Edits to a nanobody designed against a bacterial nucleotidyltransferase domain-containing protein

The target is a bacterial nucleotidyltransferase domain-containing protein, possibly a single domain of it, with this sequence: MIKKNENPSNGLSQDDKESIVRILLEQKTIEKILLFGSRARKDYKSTSDIDIAIVDAQWTDRDINLAKDALEEKIKTPLKIDLVNYHGLKNERLKQHILGDGQVLYDSRKNP

The site comprises one face of a helix, the loop that follows it, and a strand and tail at the target's C-terminus. The binder is a 112-residue nanobody (VHH), numbered sequentially along the chain, which starts from this sequence: EVQLVESGGGLVQAGGSLRLSCVASGIGASINYMAWYRQPPGNERDWVATIVNGYTFYADSVKGRFTVSRDNAKNTLYLQMNSLEPEDTATYYCWDFRRKIWGQGTLVTVSS

A model of the two together, with the target as the first chain:
């Protein structure tokens, strides 16, 4: 059995990262996508959720819900993906945590 | 009304190369948010590649062999297919994932 490469610092395989980013970008233009939570802090368990923040002022709650549906339909990983709208969050402590600990999965202002 | 027309398919021996074209036409036509899919005989359509915002994404089965490119002046999307294998035999479709428009398809047959 050949095991796919994983990023040992967050437990997210390159294939899973690329699939998440692709599926999200197919929904709507995004300024930045961040991985946050235990996987970004390197204190995750193998069963930990994949916590993703969309950072784009034009995203709405409806956009998040449609993107969640697309991820659930298309992604292969059995792990739960928790998708949040950064600018829509009311909890300032969580917002600072996302920015402080987050790993950048995609940034529209960086060259591909 | 926007239309997508694929071309460039044909019969090729294993190890060979083909370049597929997808021309977008009509008022408002563009090739900014596009994907290639393929449908092997008797099977479902499978994702092949996506291009968005200068970023490209490829299915594992085609990475390193297939390349997407664009000619914006001609509103044409290309799929360069190298090192073709019999398993690449399929009808290839371009897909505008923002407008939700499929092309009509172009058949690629790879013989051993």
């Amino acid at each position: 059995m050949i095991k796919k490469n994983e990023n040992p610092s967050n437990g997210l395989s390159q294939d899973d990262k690329e699939s998440i980013v692709r599926i999200l970008l197919e929904q709507k233009t995004i300024e930045k996508i961040l991985l946050f939570g235990s996987r970004a802090r390197k204190d995750y368990k193998s069963t930990s959720d994949i916590d993703i923040a969309i950072v784009d002022a034009q995203w709405t709650d409806r956009d998040i819900n449609l993107a969640k549906d697309a991820l659930e339909e298309k992604i292969k990983t059995p792990l739960k993906i928790d998708l949040v709208n950064y600018h829509g969050l009311k909890n300032e402590r969580l917002k600072q945590h996302i920015l402080g600990d987050g790993q950048v999965l995609y940034d529209s202002r960086k060259n591909p | 009304e926007v239309q997508l027309v694929e071309s460039g398919g044909g019969l090729v021996q294993a190890g060979g190369s083909l370049r597929l074209s997808c021309v977008a036409s009509g008022i408002g036509a563009s090739i900014n948010y596009m994907a290639w899919y393929r449908q092997p005989p008797g099977n479902e359509r499978d994702w092949v590649a996506t291009i968005v915002n200068g970023y490209t994404f490829y299915a594992d089965s085609v990475k390193g062999r297939f390349t997407v490119s664009r000619d914006n002046a001609k509103n044409t999307l290309y799929l360069q297919m190298n090192s073709l294998e019999p398993e690449d035999t399929a009808t290839y479709y371009c897909w505008d994932f923002r407008r939700k428009i499929w092309g009509q398809g172009t058949l690629v047959t790879v013989s051993s």

All structures and binding changes are computational predictions, unconfirmed by measurement. Each round edits the parent, meaning the best design so far, and edits carry forward only where stated.

In the starting model, the binder's framework Trp47 and CDR2 residues Thr50, Val52 and Phe57 cover the target helix around Val21, Arg22, Leu25 and Glu26. Binder Lys63 forms salt bridges with target Asp15 and Glu18, while binder Asp60 lies near the like-charged Asp15. Tyr55 of CDR2 meets the target's strand and tail. In CDR3, Phe97 rests on target Glu26, and Arg98 reaches target Leu25 and Lys28.

In round 1, Ser30→Asn, placed in the starting design, shifts predicted binding favorably. Neither residue at this CDR1 position touches the target consistently, so the contacts do not explain the gain. The variant becomes the parent.

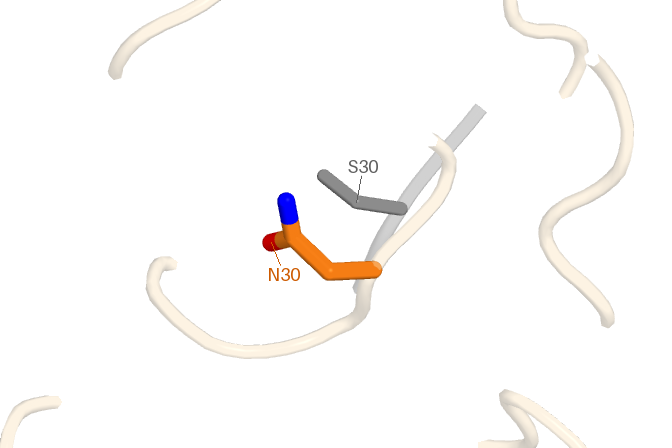
Ser30→Asn, with no target residue near enough to draw; close-ups show old side chains in gray, new ones in orange and target residues in blue. Dashes in these pictures mark polar contacts in a single prediction; the text counts only contacts that most of the models share.

Once Asn53→Phe + Tyr55→Ala + Phe57→Ser is in place in round 2, the nanobody is predicted to bind far more loosely. In the parent's CDR2, Asn53 hydrogen-bonds to target Tyr106, Tyr55 lies against target Tyr106 and Pro112 and bonds to the Lys110 backbone, and Phe57 covers target Glu18, Val21 and Arg22. The variant cannot be placed reliably. Losing two rings and a polar contact plausibly undermines the loop's hold, though no single edit can be blamed.

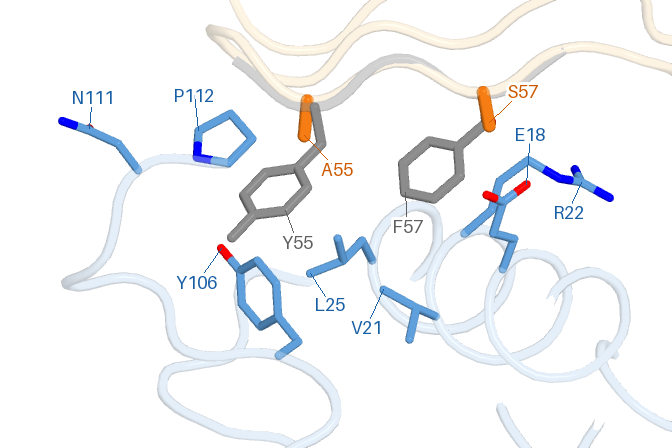
Tyr55→Ala + Phe57→Ser, overlaid on the parent's pose, with target Glu18, Val21, Arg22, Tyr106 and Pro112.

With the parent as the baseline, Tyr55→Arg + Phe57→Glu + Phe97→Tyr in round 3 sharply lowers predicted affinity. Charged side chains replace both CDR2 rings, and the ring beside target Glu26 gains a hydroxyl. No dependable binding mode emerges. Lost packing may contribute, as may an acid placed near target Glu18.

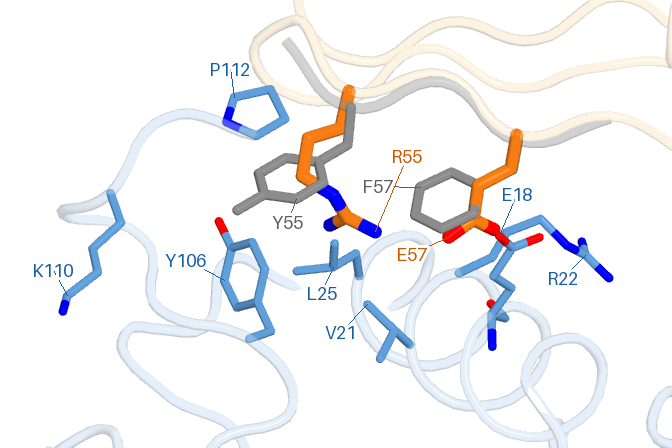
Phe57→Glu + Tyr55→Arg, overlaid on the parent's pose, with target Glu18, Arg22, Tyr106 and Lys110.

With Arg98→Ser in round 4, affinity is expected to decrease. The binder's arginine lies along target Lys28 and hydrogen-bonds to Thr29 and the Leu25 backbone. Serine, probably too short to reach, keeps none of these contacts. Binder Tyr33 now meets target Thr29, apparently without making up the loss.

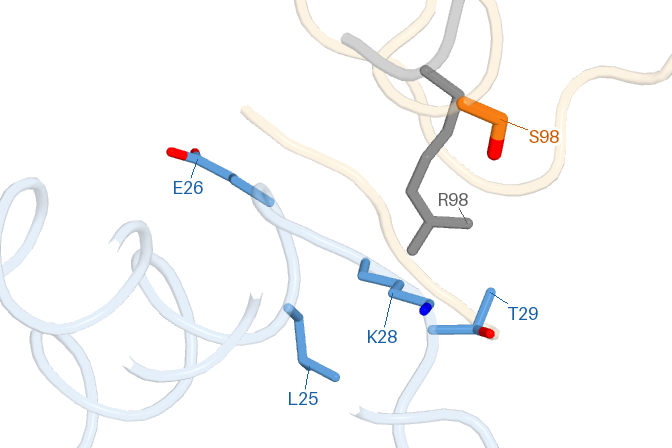
Arg98→Ser with target Leu25, Glu26, Lys28 and Thr29.

Relative to the parent, Tyr55→Asp + Phe57→His + Arg98→Tyr in round 5 greatly weakens the modelled association. The edits alter the residues facing the target's tail, helix and adjoining loop at once, and the binder's position becomes uncertain. Smaller, more polar residues may pack poorly in CDR2, but their effect cannot be separated here from the CDR3 edit.

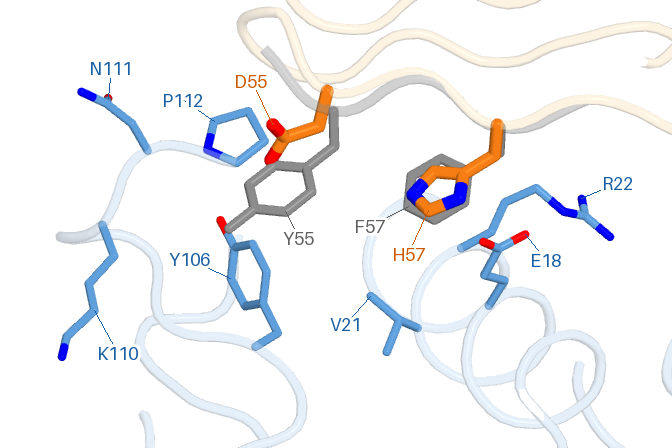
Phe57→His + Tyr55→Asp, overlaid on the parent's pose, with target Glu18, Arg22, Tyr106 and Pro112.

In round 6, Thr50→Asn + Phe57→Trp + Arg98→Val seems to hurt predicted binding badly. Binder Thr50 sits against target Arg22 and Glu26 and hydrogen-bonds to the latter. Asparagine may miss that geometry, tryptophan may crowd the helix, and valine lacks arginine's reach. These remain guesses, since the variant has no trustworthy placement.

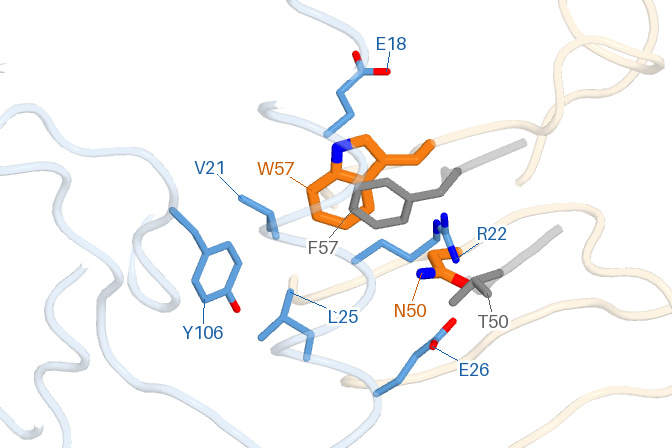
Phe57→Trp + Thr50→Asn with target Glu18, Val21, Arg22, Leu25 and Glu26.

In round 7, Asn32→Asp + Tyr33→Ser + Thr56→Ile, placed in the parent, gives a large favorable shift in predicted binding. None of these CDR1 and CDR2 positions holds a lasting target contact before or after. Elsewhere, binder Arg98 trades its hydrogen bond to target Thr29 for packing against it, which hardly explains the gain. An indirect effect on loop shape is possible. All three edits pass into the new parent.

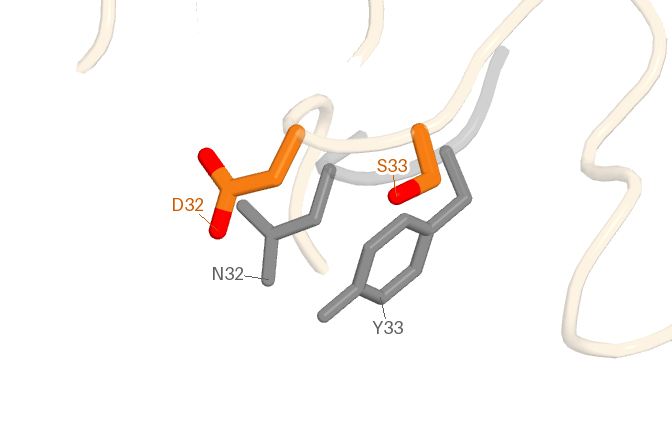
Tyr33→Ser + Asn32→Asp, with no target residue near enough to draw.

Once Asn53→Phe is made alone in round 8, the nanobody is predicted to bind much more loosely. The hydrogen bond to target Tyr106 disappears, and the ring settles against target Thr29. That packing appears to be a poor substitute for a polar link to the strand.

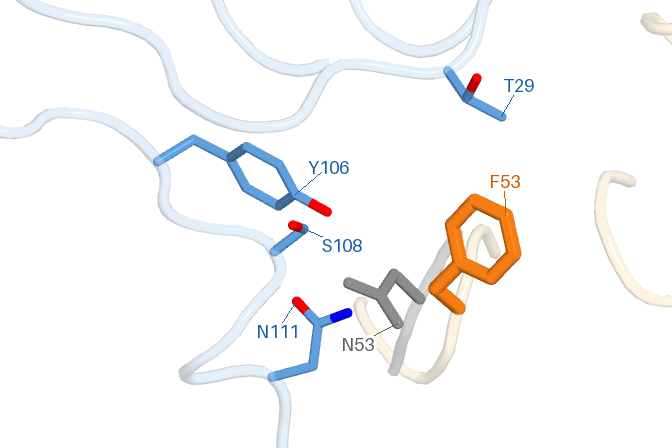
Asn53→Phe with target Thr29, Tyr106, Ser108 and Asn111.

With the parent as the baseline, Arg98→Tyr in round 9 raises predicted affinity. Tyrosine preserves the hydrogen bond to the target's Leu25 backbone and the contacts with Lys28 and Thr29, and also lies against Glu26. A rigid ring with a polar tip probably fits the end of the helix better than a flexible chain does. This variant becomes the parent, and its result suggests that the CDR2 edits drive the loss in round 5.

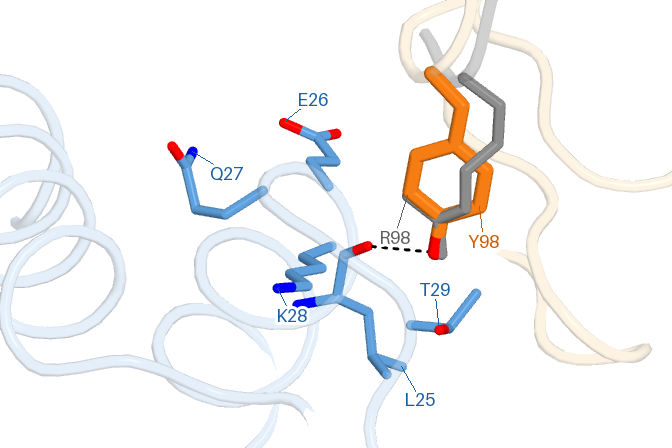
Arg98→Tyr with target Leu25 through Thr29.

With Tyr98→Gln in round 10, affinity is expected to fall steeply. Glutamine only grazes target Thr29, giving up the Leu25 backbone bond and the packing on Glu26 and Lys28. Binder Asn53 also loses a hydrogen bond that it makes to the target's Ser108 backbone in the parent. Hydrogen-bonding capacity alone seems insufficient at position 98.

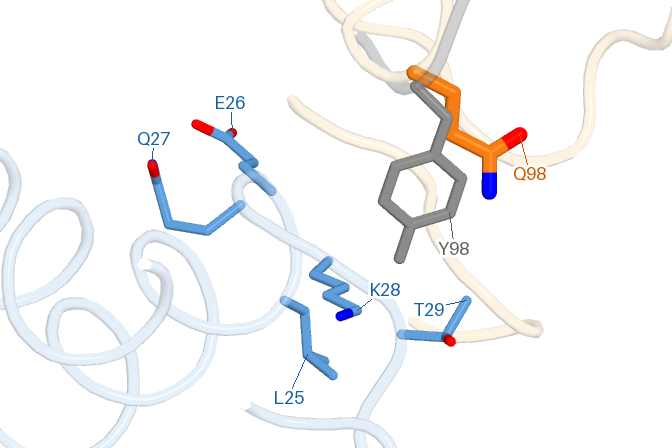
Tyr98→Gln with target Leu25 through Thr29.

Relative to the parent, Ile31→Leu + Ile56→Thr + Tyr98→Arg in round 11 weakens the modelled association. Binder positions 31 and 56 make no persistent target contact with either residue. Arginine bonds to the backbones of target Leu25 and Glu26 and still meets Lys28 and Thr29, but lacks tyrosine's packing against Glu26. The result agrees with round 9, although the other edits may contribute.

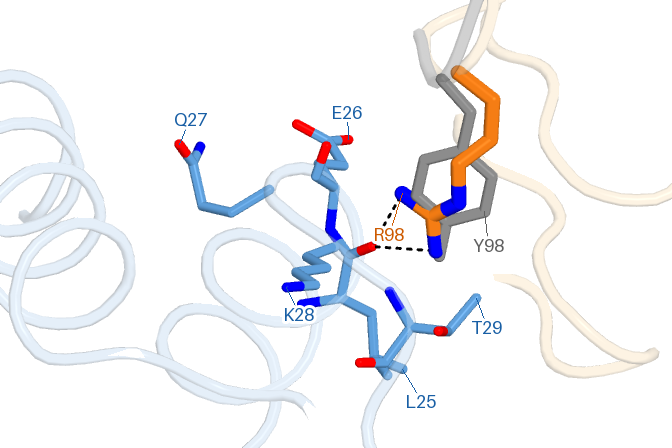
Tyr98→Arg with target Leu25 through Thr29.

In round 12, Gly54→Lys + Tyr55→Trp + Tyr98→Glu appears to harm predicted binding severely. In the parent, Gly54 just brushes target Pro112, and Tyr55 rests on target Tyr106 and Pro112. Larger residues may crowd that spot, while glutamate at 98 would bring an acid near target Glu26. The modelled complex is too uncertain to distinguish these explanations.

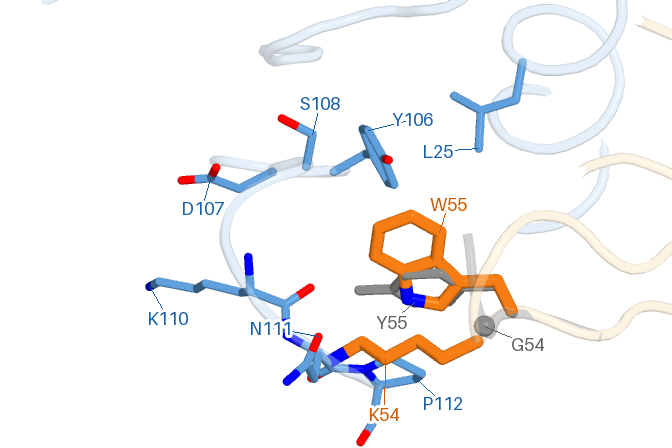
Tyr55→Trp + Gly54→Lys, overlaid on the parent's pose, with target Tyr106, Ser108, Lys110 and Pro112.

In round 13, Phe57→Gln, placed in the parent, gives a large unfavorable shift in predicted binding. The binder's ring lies across target Glu18 and Arg22, and without it no reliable placement is found. Both target residues carry their charges on hydrocarbon stems, which probably suit a flat nonpolar partner better than an amide.

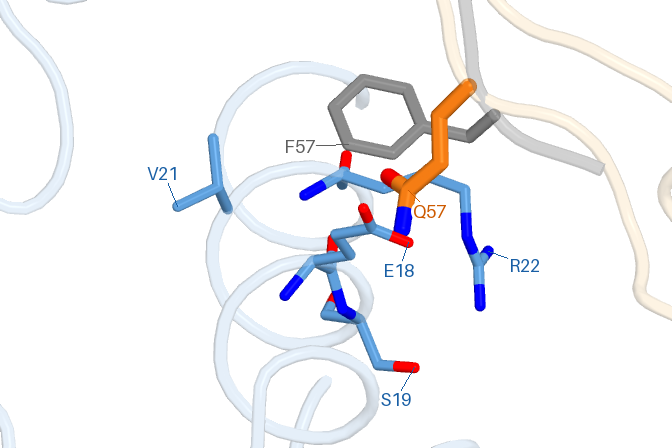
Phe57→Gln with target Glu18, Ser19, Val21 and Arg22.

Once Thr50→Tyr + Val52→Met + Tyr55→Val is introduced in round 14, the nanobody is predicted to bind far less tightly. Two small residues facing target Arg22, Leu25 and Glu26 grow, while the ring on target Tyr106 and Pro112 is removed. Crowding at the helix and a gap at the tail are both plausible, but the variant's binding mode is unresolved.

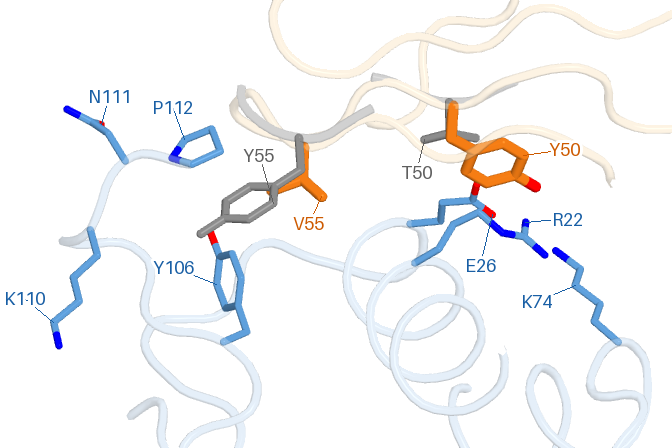
Thr50→Tyr + Tyr55→Val, overlaid on the parent's pose, with target Arg22, Glu26, Tyr106 and Pro112.

Taking the parent as the baseline, Thr50→Lys in round 15 greatly lowers computed affinity. Lysine could in principle pair with target Glu26, threonine's hydrogen-bond partner, yet no convincing complex results. The long side chain may not fit, and its charge may be repelled by target Arg22.

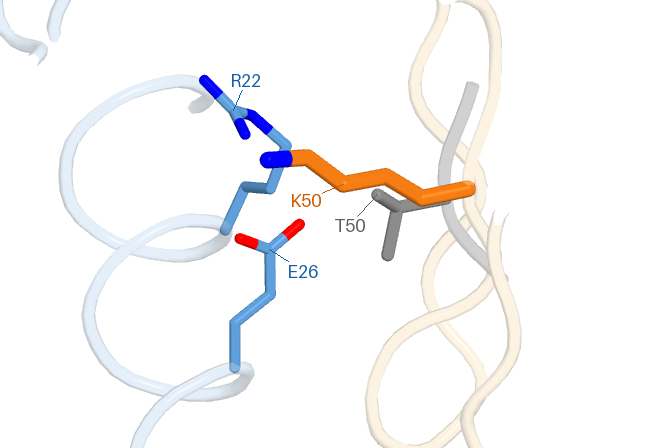
Thr50→Lys, overlaid on the parent's pose, with target Arg22 and Glu26.

With Tyr55→Glu in round 16, affinity is expected to decrease. Glutamate still touches target Tyr106 and gains packing and a hydrogen bond with Asn111, but leaves Pro112. Aromatic rings pack well against proline, and the new polar contact apparently does not repay that loss.

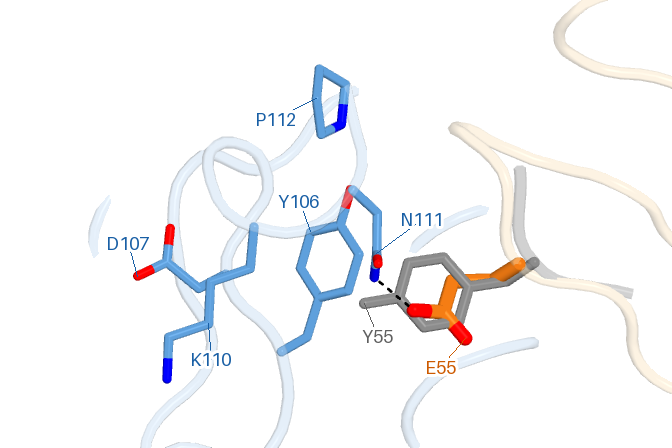
Tyr55→Glu with target Tyr106, Asn111 and Pro112.

Compared with the parent, Ser33→Asn + Asn53→Lys + Tyr98→Arg in round 17 weakens the predicted association. Binder position 33 remains without a stable contact. Lysine loses asparagine's hydrogen bonds to target Tyr106 and the Ser108 backbone, merely skimming those residues and Pro112. Arginine keeps the contacts with target Leu25 and Lys28 but not Glu26 or Thr29. Either set of losses could account for the decline.

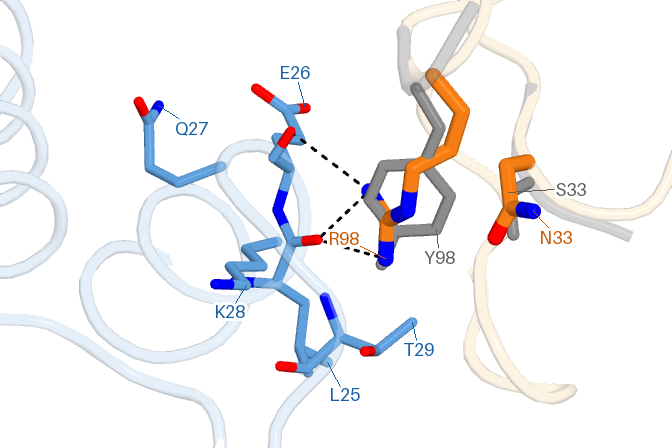
Tyr98→Arg + Ser33→Asn with target Leu25 through Thr29.

In round 18, Phe57→Leu seems to hurt computed binding substantially. Leucine still meets target Glu18 and Arg22, but binder Thr50 and Tyr98 both lose their packing against target Glu26. Together with round 13, this suggests that the ring's shape matters beyond its hydrophobicity, perhaps by setting how the binder sits along the helix.

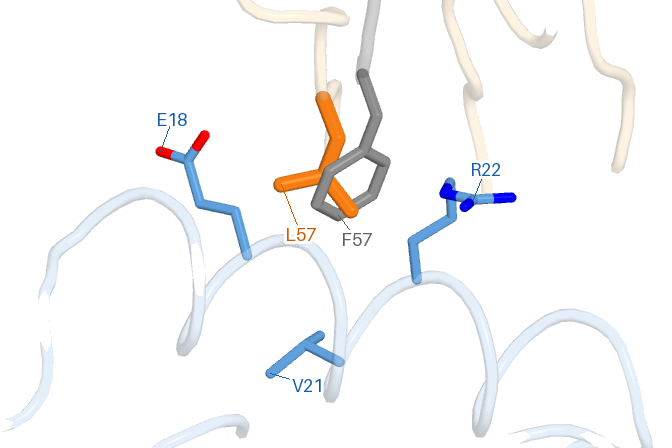
Phe57→Leu with target Glu18, Val21 and Arg22.

In round 19, Tyr98→Asn, placed in the parent, shifts predicted binding very unfavorably. Asparagine retains none of tyrosine's contacts with target Leu25, Glu26, Lys28 and Thr29. Like serine and glutamine, it probably lacks the reach and surface to span them.

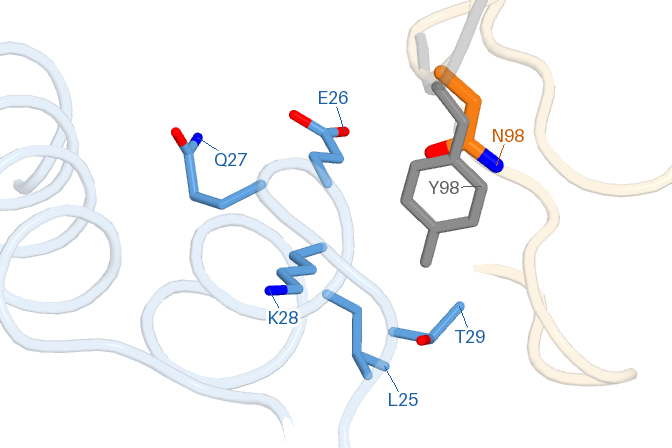
Tyr98→Asn with target Leu25 through Thr29.

The best design is the one from round 9, which carries Ser30→Asn + Asn32→Asp + Tyr33→Ser + Thr56→Ile + Arg98→Tyr and is predicted to bind far better than the starting design. Its sequence is: EVQLVESGGGLVQAGGSLRLSCVASGIGANIDSMAWYRQPPGNERDWVATIVNGYIFYADSVKGRFTVSRDNAKNTLYLQMNSLEPEDTATYYCWDFYRKIWGQGTLVTVSS

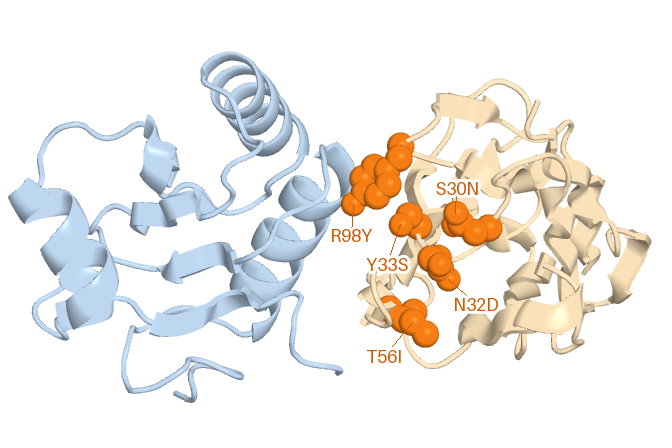
The final complex, with the target in pale blue, the binder in pale orange and side chains that differ from the start as orange spheres.

Along the target helix, the predictions favor a binder with phenylalanine at 57 against Glu18 and Arg22, and a small hydrogen-bonding residue, threonine, at 50 against Arg22 and Glu26. Where the helix ends, they favor a large side chain at binder position 98 that packs broadly while the residue bonds to the target's Leu25 backbone, with tyrosine ahead of arginine. At the strand and tail, they favor binder Asn53 for hydrogen bonds to target Tyr106 and the Ser108 backbone, and the ring of binder Tyr55 against target Tyr106 and Pro112. Binder Trp47, Val52 and Phe97 add packing and Lys63 forms a salt bridge with target Asp15, though none is tested alone.

Outside the direct contacts, the predictions favor binder Asn30 and, as a group, Asp32, Ser33 and Ile56, for reasons the contacts leave open. They disfavor glutamine or even leucine at 57, lysine at 50, phenylalanine at 53, glutamate at 55, smaller polar residues at 98, and replacing several of the contacting side chains at once.